# A nanobody against a DUF6894 domain-containing protein

The surface covered by the binder ran from a pair of strands, across an exposed loop, to a helix bearing both leucines and glutamates. It belonged to a DUF6894 domain-containing protein from Sphingomonadales. The structures and changes in binding described here all came from computation, not experiment.

Target sequence: MMPAFYFHLRGDEYHVPDLTGQEWPDEMEARREAERLAAELVDTARLAGGLPRGGTIEVLDADQRPILTLPLQSGERK

Starting nanobody: DVQLVESGGGLVQAGGSLRLSCAASGFTSSDSAMYWGRQAPGKGREWVSGISPNGSITAYASSVKGRFTISRDNAKNTLYLQMNNLKPEDTALYYCVKPKTRSGALYLYTGLGLYWGQGTQVTVSS

The two are predicted to dock like this:
């Protein structure tokens, strides 16, 4: 049995809760998945006009405890 | 073959109500979270509401909370959105969404990794 993690997308004008969750062996693997998802979102969002600034992936465990908050690069930094 | 067919849209005066339906097929609806999204003319996609696979958890964008109610009937593979006290800013194409993967809802704003229908138009006049 693997613990469940929830990957929420939060931003100033877009807040998408993860209402399903994913099972991963531990927090390290959930962190790696969050990094993969963040990279993929940035890449695909460029095709759709980008994401608004302030976007983050927030990872919570099954007890709603925060594991990681991972900012998304909007492409307008620097 | 996943198919999502939205219905129930129309023209309504401000303050009015509409109930949208989404008939789903090609999957067991109780295995997937489902969402409503919308896209207003000249604007990007916006998340509206979501509901967990068994229906026990619901969530709403702040712009619609208190006015819209999401529900599902898993025996009928149907998703609903009750929209009350409609405002002109609610005018949009409304579409139901099934993510292709458990985390696919993260892509709602890109449109990738989602199943979604053609949508149903809601127009709210002032």
């Amino acid at each position: 049995m693997m613990p469940a993690f929830y990957f929420h997308l939060r931003g100033d004008e877009y807040h998408v809760p993860d209402l399903t969750g994913q099972e991963w062996p531990d927090e390290m693997e959930a962190r790696r998945e969050a990094e993969r998802l963040a990279a993929e979102l940035v890449d695909t969002a460029r095709l759709a006009g980008g994401l608004p600034r302030g976007g983050t992936i927030e990872v919570l465990d099954a007890d709603q405890r925060p594991i990681l908050t991972l900012p998304l690069q909007s492409g307008e930094r620097k | 073959d996943v198919q999502l067919v939205e219905s129930g849209g129309g023209l309504v005066q401000a303050g009015g109500s509409l109930r949208l339906s989404c008939a789903a097929s090609g999957f067991t609806s109780s295995d997937s979270a489902m969402y409503w999204g919308r896209q207003a003319p000249g604007k990007g996609r916006e998340w509206v509401s979501g509901i967990s696979p068994n229906g026990s958890i619901t969530a709403y964008a702040s712009s619609v909370k208190g006015r819209f109610t999401i529900s599902r009937d898993n025996a009928k593979n149907t998703l609903y959105l009750q929209m009350n006290n409609l405002k002109p800013e609610d005018t949009a194409l409304y579409y139901c969404v099934k993510p292709k993967t458990r985390s696919g809802a993260l892509y709602l704003y890109t449109g990738l990794g989602l199943y979604w229908g053609q949508g149903t138009q809601v127009t709210v006049s002032s």

Numbering is sequential along each chain and follows no antibody scheme. Every mutation was in the binder, and each candidate was built from the current lead and compared with it.

## CDR3 between the strands and the helix

Candidate 1 combined Asp31 to Ser, Asn54 to Asp and Ser103 to Arg, and predicted binding was essentially unchanged. Arg103 kept the serine's contact with target Leu37 and added salt bridges to Glu33 and Glu40, while the other mutated positions made no steady contact. Pairing charges on an exposed surface may barely repay the cost of displacing water. The starting design remained the lead.

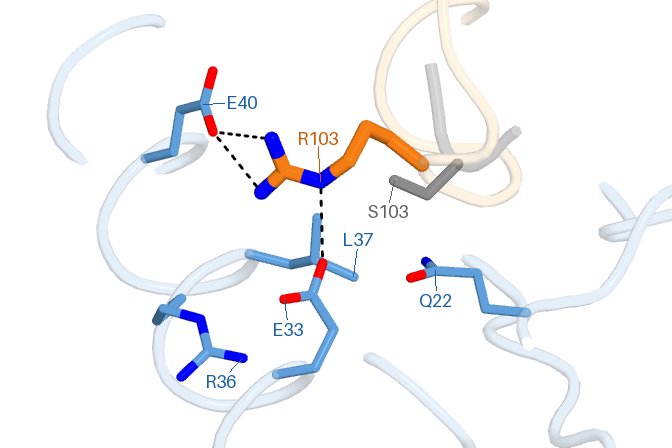
Ser103 to Arg near target Glu33, Leu37 and Glu40, with the old side chain gray, the new one orange and target residues blue. Each close-up shows one of several predicted models, with close polar atoms joined by dashes; the text counts only contacts that most of the models share.

Ser103 to Asn, Leu108 to Ile and Leu114 to Ala, in candidate 2, were together predicted to be harmless, but were not kept. Of the original residues, only Ser103 had steadily touched the target, at Leu37. The variant could not be placed reliably, leaving its contacts unknown.

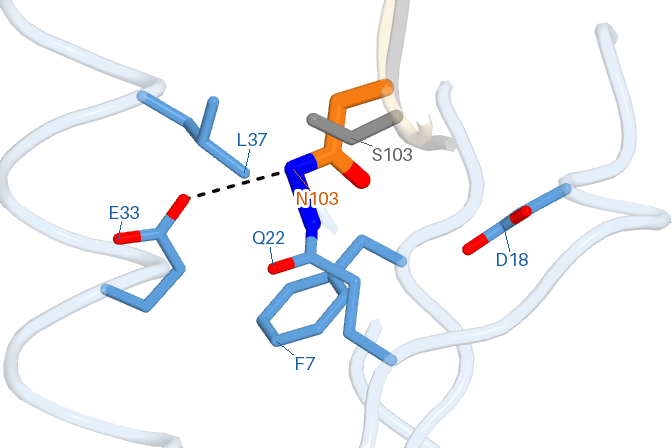
Ser103 to Asn near target Phe7, Glu33 and Leu37.

Candidate 3, Leu106 to Val, was predicted to bind better and became the current lead. Leucine had lain against target Phe7, Leu9 and Leu37; valine gave up Phe7 and reached Leu41. Binder Ala33, Trp47 and Arg102 gained hydrogen bonds to target Thr20, His15 and Gly21 respectively, although some packing was lost elsewhere. The shorter hydrophobic side chain may have let the binder settle more closely.

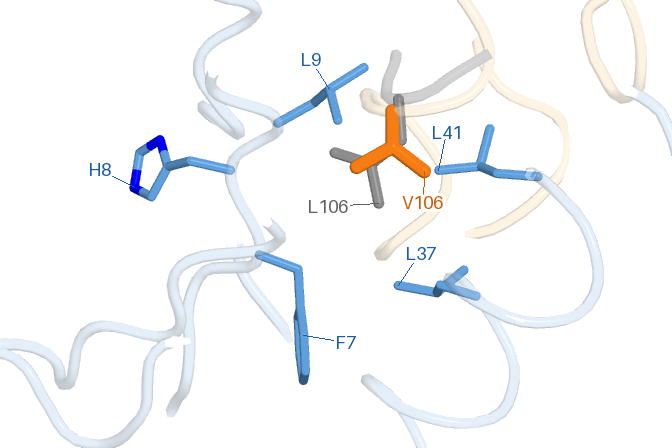
Leu106 to Val among target Phe7, Leu9, Leu37 and Leu41.

With Asp31 to Ser, Ala105 to Val and Tyr109 to Val, candidate 4 came out far behind in the prediction. Binder Ala105 had touched target Asp18, and Tyr109 had spanned Leu9, Tyr14, Ala48, Leu51 and Pro52 while hydrogen bonding to the Gly50 backbone. Valine could hardly cover that patch, but no dependable pose emerged to confirm a cause.

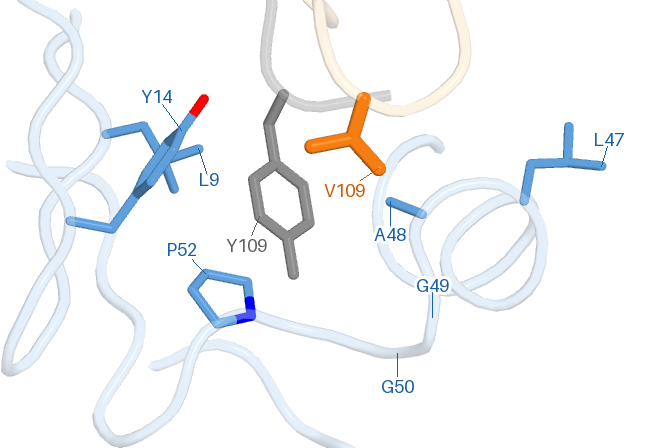
Tyr109 to Val, overlaid on the earlier pose, near target Leu9, Tyr14 and Pro52.

Candidate 5 carried Ser103 to Thr, Tyr107 to Phe and Leu112 to Tyr, and predicted binding improved. Thr103 preserved a hydrogen bond to target Glu33 and extended its packing to Gln22 and Leu37. Phe107 lost the tyrosine's hydrogen bond to Glu40 but still covered the target helix, and Tyr112 retained contact with Thr44 and Leu47. Binder Thr110 also settled against that helix. Better nonpolar packing was a plausible cause, though no single mutation could be credited. All were carried forward.

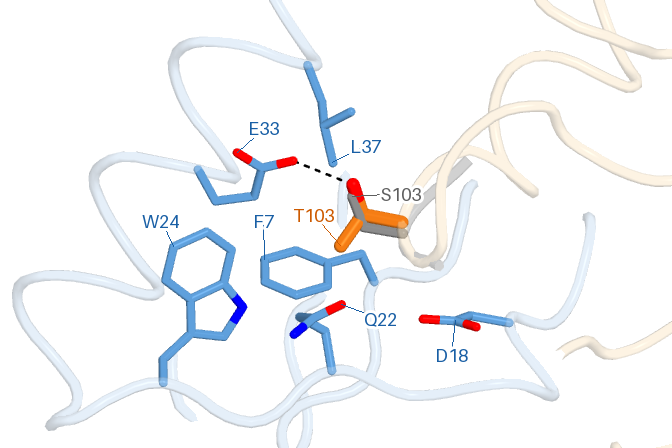
Ser103 to Thr beside target Phe7, Gln22, Glu33 and Leu37.

## The exposed loop and the helix face

Ala33 to Leu, Tyr35 to Gln and Tyr109 to Arg made up candidate 6, which was predicted to bind far worse. Binder Ala33 had nestled against target Leu19 and Thr20, and Tyr35 had hydrogen bonded to the backbone of Pro17 and Leu19. The mutations probably disturbed both this hold and the hydrophobic patch under Tyr109, although the new pose was uncertain.

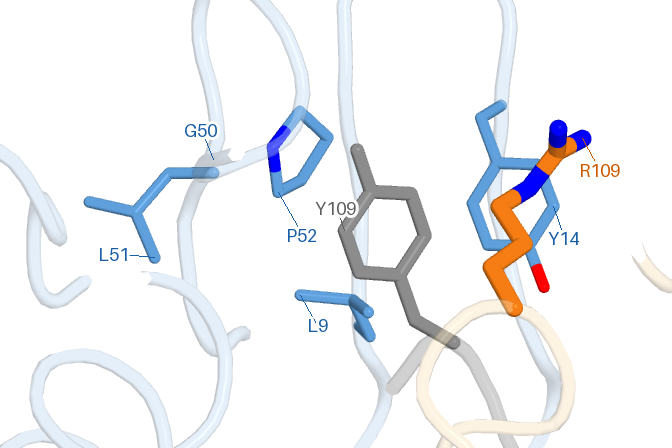
Tyr109 to Arg, overlaid on the earlier pose, near target Leu9, Tyr14 and Leu51.

In candidate 7, Asp31 to Asn, Ser52 to Thr and Phe107 to Tyr sharply reduced predicted binding. No trustworthy pose was obtained. Earlier leads had accommodated Tyr107, and Asp31 only grazed the target, so crowding where binder Ser52 met target Leu19 was one untested explanation.

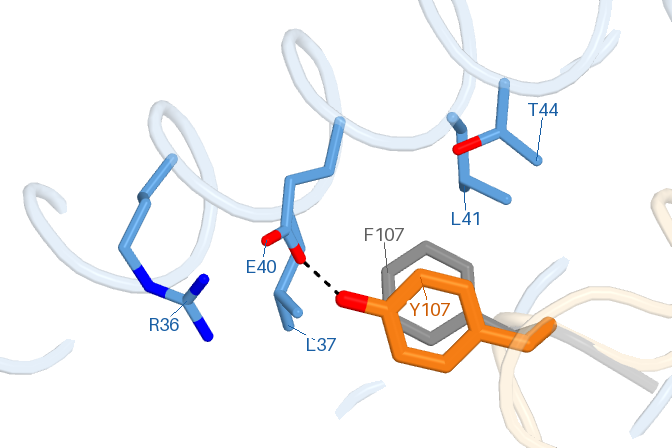
Phe107 to Tyr beside target Leu37, Glu40 and Leu41.

Candidate 8, with Pro53 to Leu, Phe107 to Ile and Tyr112 to Phe, also fell far behind in the prediction. The original residues had rested on target Thr20, on Leu37, Glu40 and Leu41, and on Thr44 and Leu47, respectively. The replacements were all hydrophobic, suggesting that shape mattered too, but their placement was unresolved.

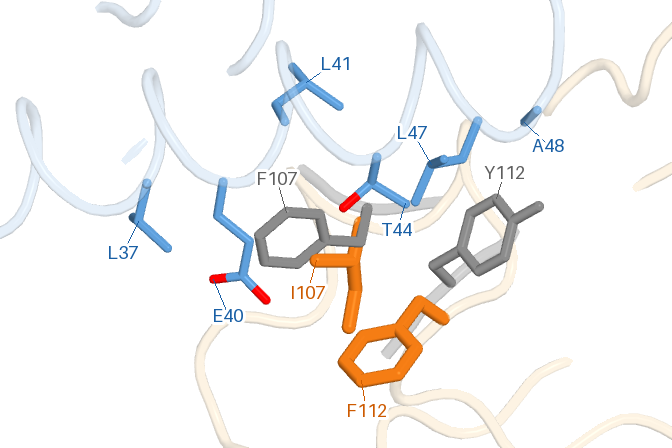
Phe107 to Ile and Tyr112 to Phe along target Leu37, Leu41, Thr44 and Leu47.

Thr103 to Pro, Val106 to Leu and Tyr112 to Glu were jointly predicted to be very harmful in candidate 9. Proline could not keep the hydrogen bond to target Glu33, Leu106 shifted toward Phe7 and His8, and Glu112 lost Leu47. Binder Ala33 also parted from target Leu19 and Thr20, suggesting that changes in CDR3 could unseat CDR1.

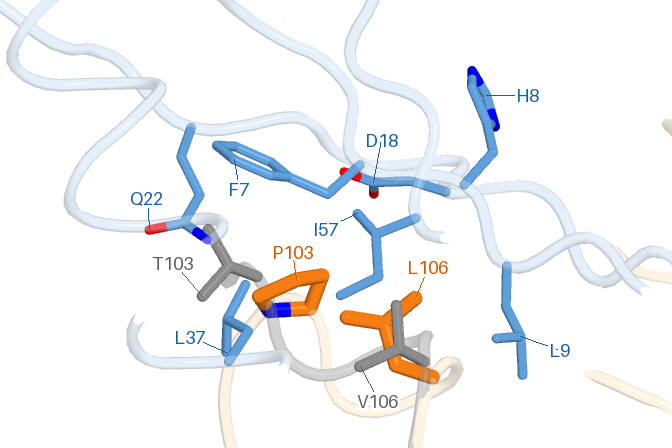
Thr103 to Pro and Val106 to Leu near target Phe7, His8, Leu9 and Leu37.

## Around the target's Asp18 and Thr20

Asn54 to Asp alone, candidate 10, left predicted binding about the same and was not adopted. Neither side chain held a steady contact with the target, so the added charge in CDR2 presumably faced solvent.

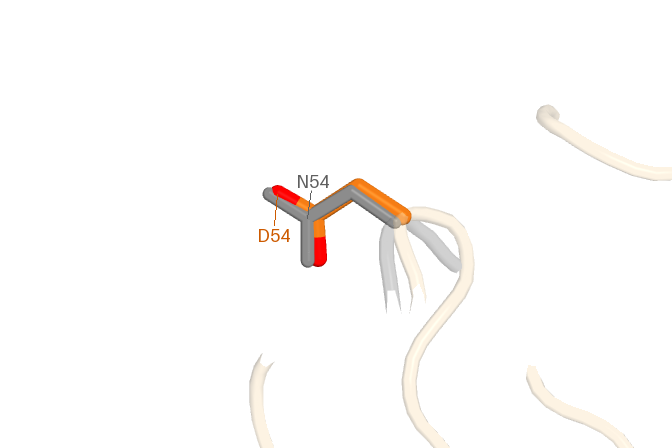
Asn54 to Asp, with no target residue near enough to draw.

Candidate 11, Ala105 to Tyr, was predicted to bind much worse. Alanine had simply touched target Asp18. Tyrosine added packing on Phe7 and Val16 and hydrogen bonds to Asp18 and the Phe7 backbone, yet binder Ala33 lost its hold on target Leu19 and Thr20. The large ring apparently made its own contacts at the expense of the neighbouring fit.

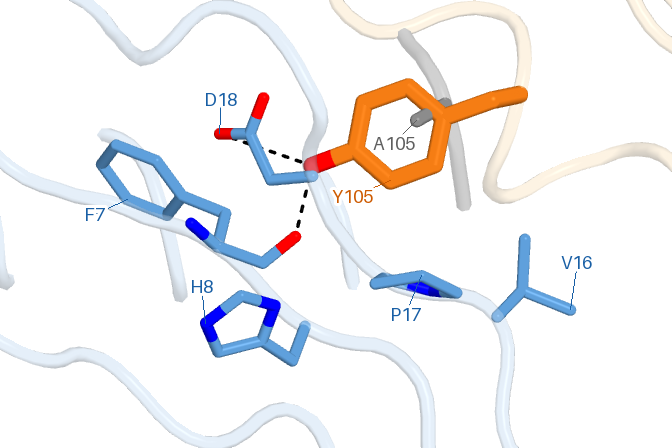
Ala105 to Tyr among target Phe7, Val16 and Asp18.

Predicted binding dropped steeply for candidate 12, which combined Pro53 to Leu, Thr103 to Asn and Tyr112 to Lys. Leu53 still met target Thr20, and Asn103 hydrogen bonded to Gln22 as well as Glu33, but Lys112 no longer reached Leu47. That lost packing may have contributed, though the contacts did not account for so large a drop.

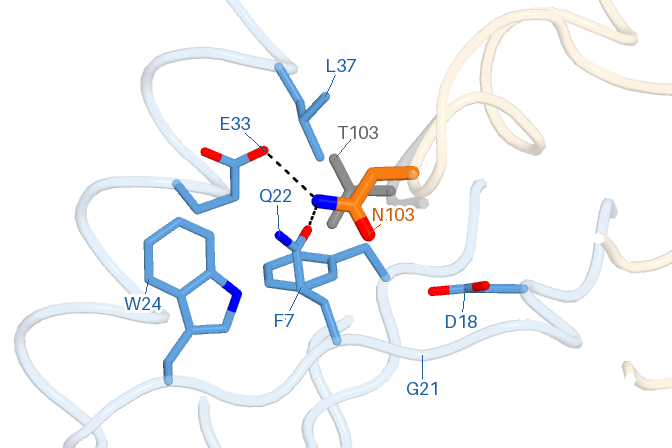
Thr103 to Asn near target Phe7, Gln22, Glu33 and Leu37.

Candidate 13 introduced Ser32 to Tyr, Ile57 to Arg and Leu114 to Ala, and came out ahead in the prediction, becoming the current lead. Tyr32 only brushed target Thr20, as serine had, and position 114 stayed clear. Arg57 lightly touched target Tyr6, Asp18 and Gln64 in addition to Leu19, while binder Thr110 gained packing on Ala48. Attraction between Arg57 and the target's Asp18 may have helped, but these faint contacts left the gain largely unexplained.

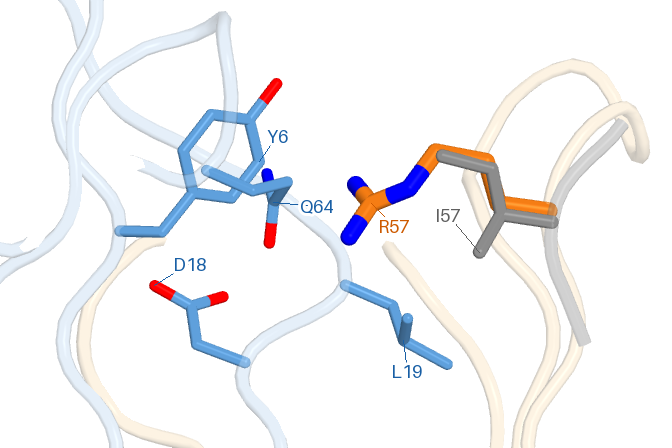
Ile57 to Arg near target Tyr6, Asp18, Leu19 and Gln64.

Ala105 to Asp, in candidate 14, was predicted to be strongly harmful. Aspartate formed new hydrogen bonds to target Leu19 and Thr20 but brought a negative charge close to Asp18. Binder Ala33 lost Thr20, and Tyr35 lost its hydrogen bond to Leu19. Repulsion probably played a part, and the earlier tyrosine suggested that there was also little room for anything beyond alanine.

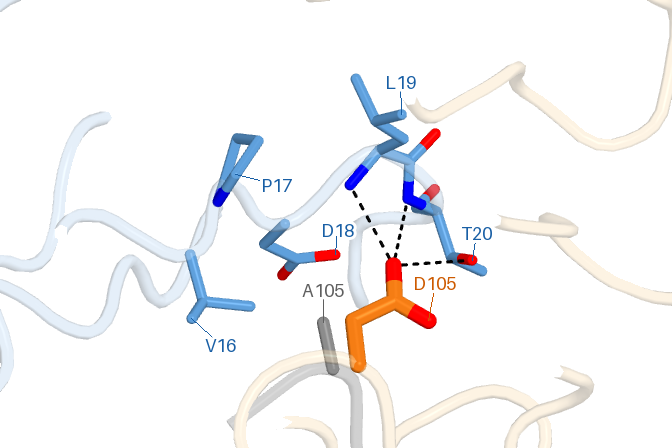
Ala105 to Asp beside target Asp18, Leu19 and Thr20.

## The aromatic side chains and their neighbours

Candidate 15 brought together Asp31 to Pro, Tyr109 to Ser and Tyr112 to Phe, and was predicted to bind far worse. Its pose was unreliable. Serine would be too small and polar to replace Tyr109 against target Leu9, Tyr14, Leu51 and Pro52, although the other mutations could have contributed.

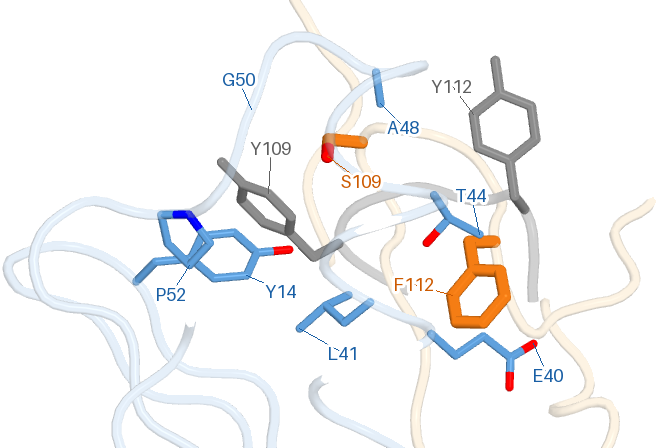
Tyr109 to Ser and Tyr112 to Phe, overlaid on the earlier pose, near target Tyr14, Thr44 and Pro52.

For candidate 16, Tyr35 to Asp, Tyr109 to Ser and Thr110 to Ala greatly reduced predicted binding. Besides both tyrosine rings, this removed a threonine that had hydrogen bonded to target Thr44 and packed against Ala45 and Ala48. With no convincing pose, the losses could not be weighed separately.

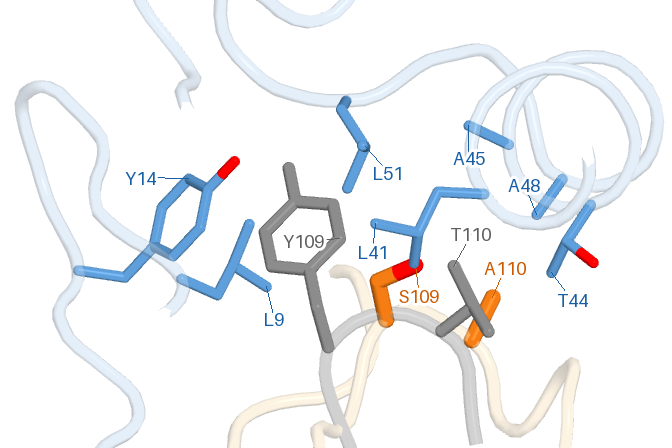
Tyr109 to Ser and Thr110 to Ala near target Leu9, Tyr14, Thr44 and Ala48.

Phe107 to Arg put candidate 17 far behind in the prediction. Arginine formed a salt bridge with target Glu40 but abandoned Leu37 and Leu41, and binder Ala33 and Pro53 lost Thr20. Despite its glutamate, this part of the helix seemed to need hydrophobic cover more than a complementary charge.

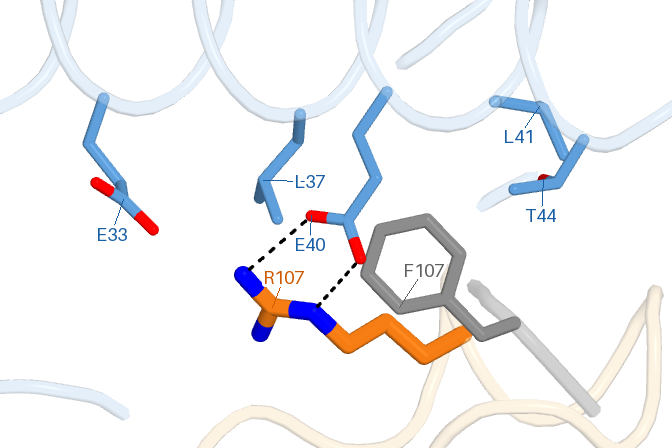
Phe107 to Arg beside target Leu37, Glu40 and Leu41.

Candidate 18, with Tyr32 to Asp, Arg102 to Lys and Tyr112 to Thr, was predicted to bind worse. Asp32 still grazed target Thr20, and Lys102 kept the arginine's contacts with Thr20 and Gln22. Thr112, however, barely reached Thr44 and left Leu47 and Ala48, while binder Thr110 also lost Ala48. Thinner coverage of the helix end was the most visible explanation.

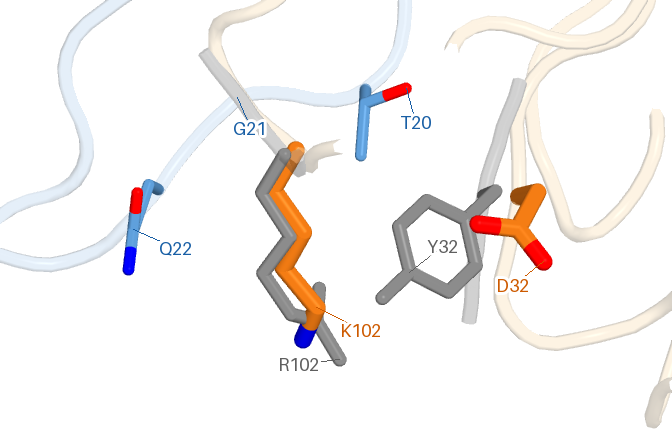
Arg102 to Lys and Tyr32 to Asp near target Thr20, Gly21 and Gln22.

Leu108 to Phe, candidate 19, was predicted to be very harmful by itself. Leucine had packed against target Val16. The larger, rigid ring may not have fitted, though the variant gave no pose firm enough to show this.

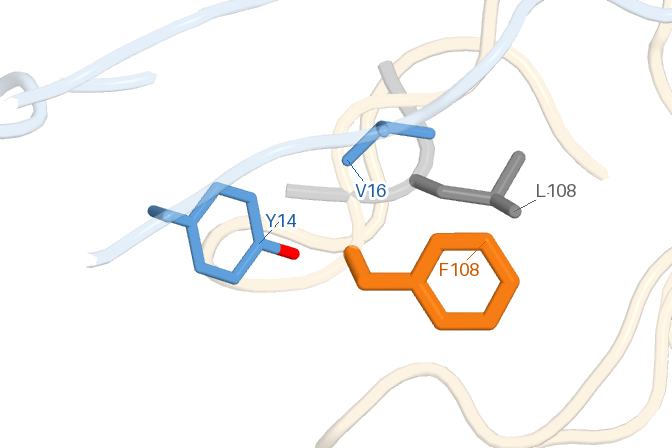
Leu108 to Phe, overlaid on the earlier pose, near target Tyr14 and Val16.

## What the target wants from a binder

Candidate 13 was the best design overall and was predicted to bind far better than the start, with moderate confidence in its modelled interface. It carried Ser32 to Tyr, Ile57 to Arg, Ser103 to Thr, Leu106 to Val, Tyr107 to Phe, Leu112 to Tyr and Leu114 to Ala.

Final sequence: DVQLVESGGGLVQAGGSLRLSCAASGFTSSDYAMYWGRQAPGKGREWVSGISPNGSRTAYASSVKGRFTISRDNAKNTLYLQMNNLKPEDTALYYCVKPKTRTGAVFLYTGYGAYWGQGTQVTVSS

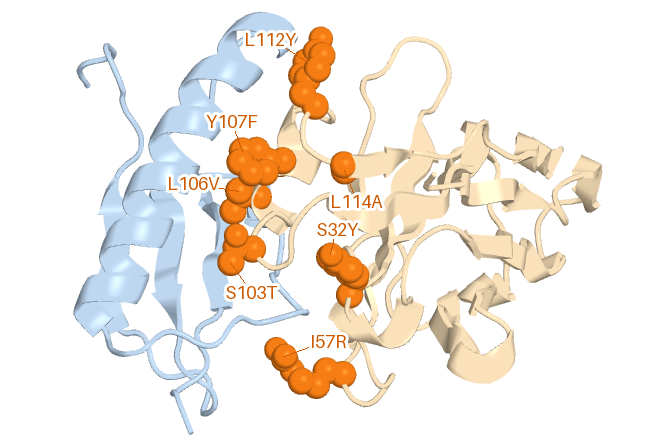
The final complex, with the target pale blue, the binder pale orange and side chains differing from the start as orange spheres.

The predictions favored a closely fitted, mostly hydrophobic CDR3. Single mutations gave the clearest evidence: compact valine at binder position 106 against target Leu9 and Leu37, an aromatic ring at 107 over Leu37 and Leu41, small uncharged alanine at 105 beside Asp18, and leucine rather than phenylalanine at 108 against Val16.

Combined mutations more tentatively supported binder Thr103 beside target Glu33, Tyr109 on the patch around Tyr14, and Thr110 with a large residue at 112 around Thr44. Binder Ala33, Tyr35 and the unmutated Trp47 held the target from His15 to Thr20, and losing Ala33's hold repeatedly accompanied large predicted declines.

The predictions argued against bulk or negative charge at binder position 105, against giving up the Tyr109 ring, and against trading hydrophobic cover for a salt bridge. New polar contacts were not favored when they came at the cost of the fit around target Leu19 and Thr20.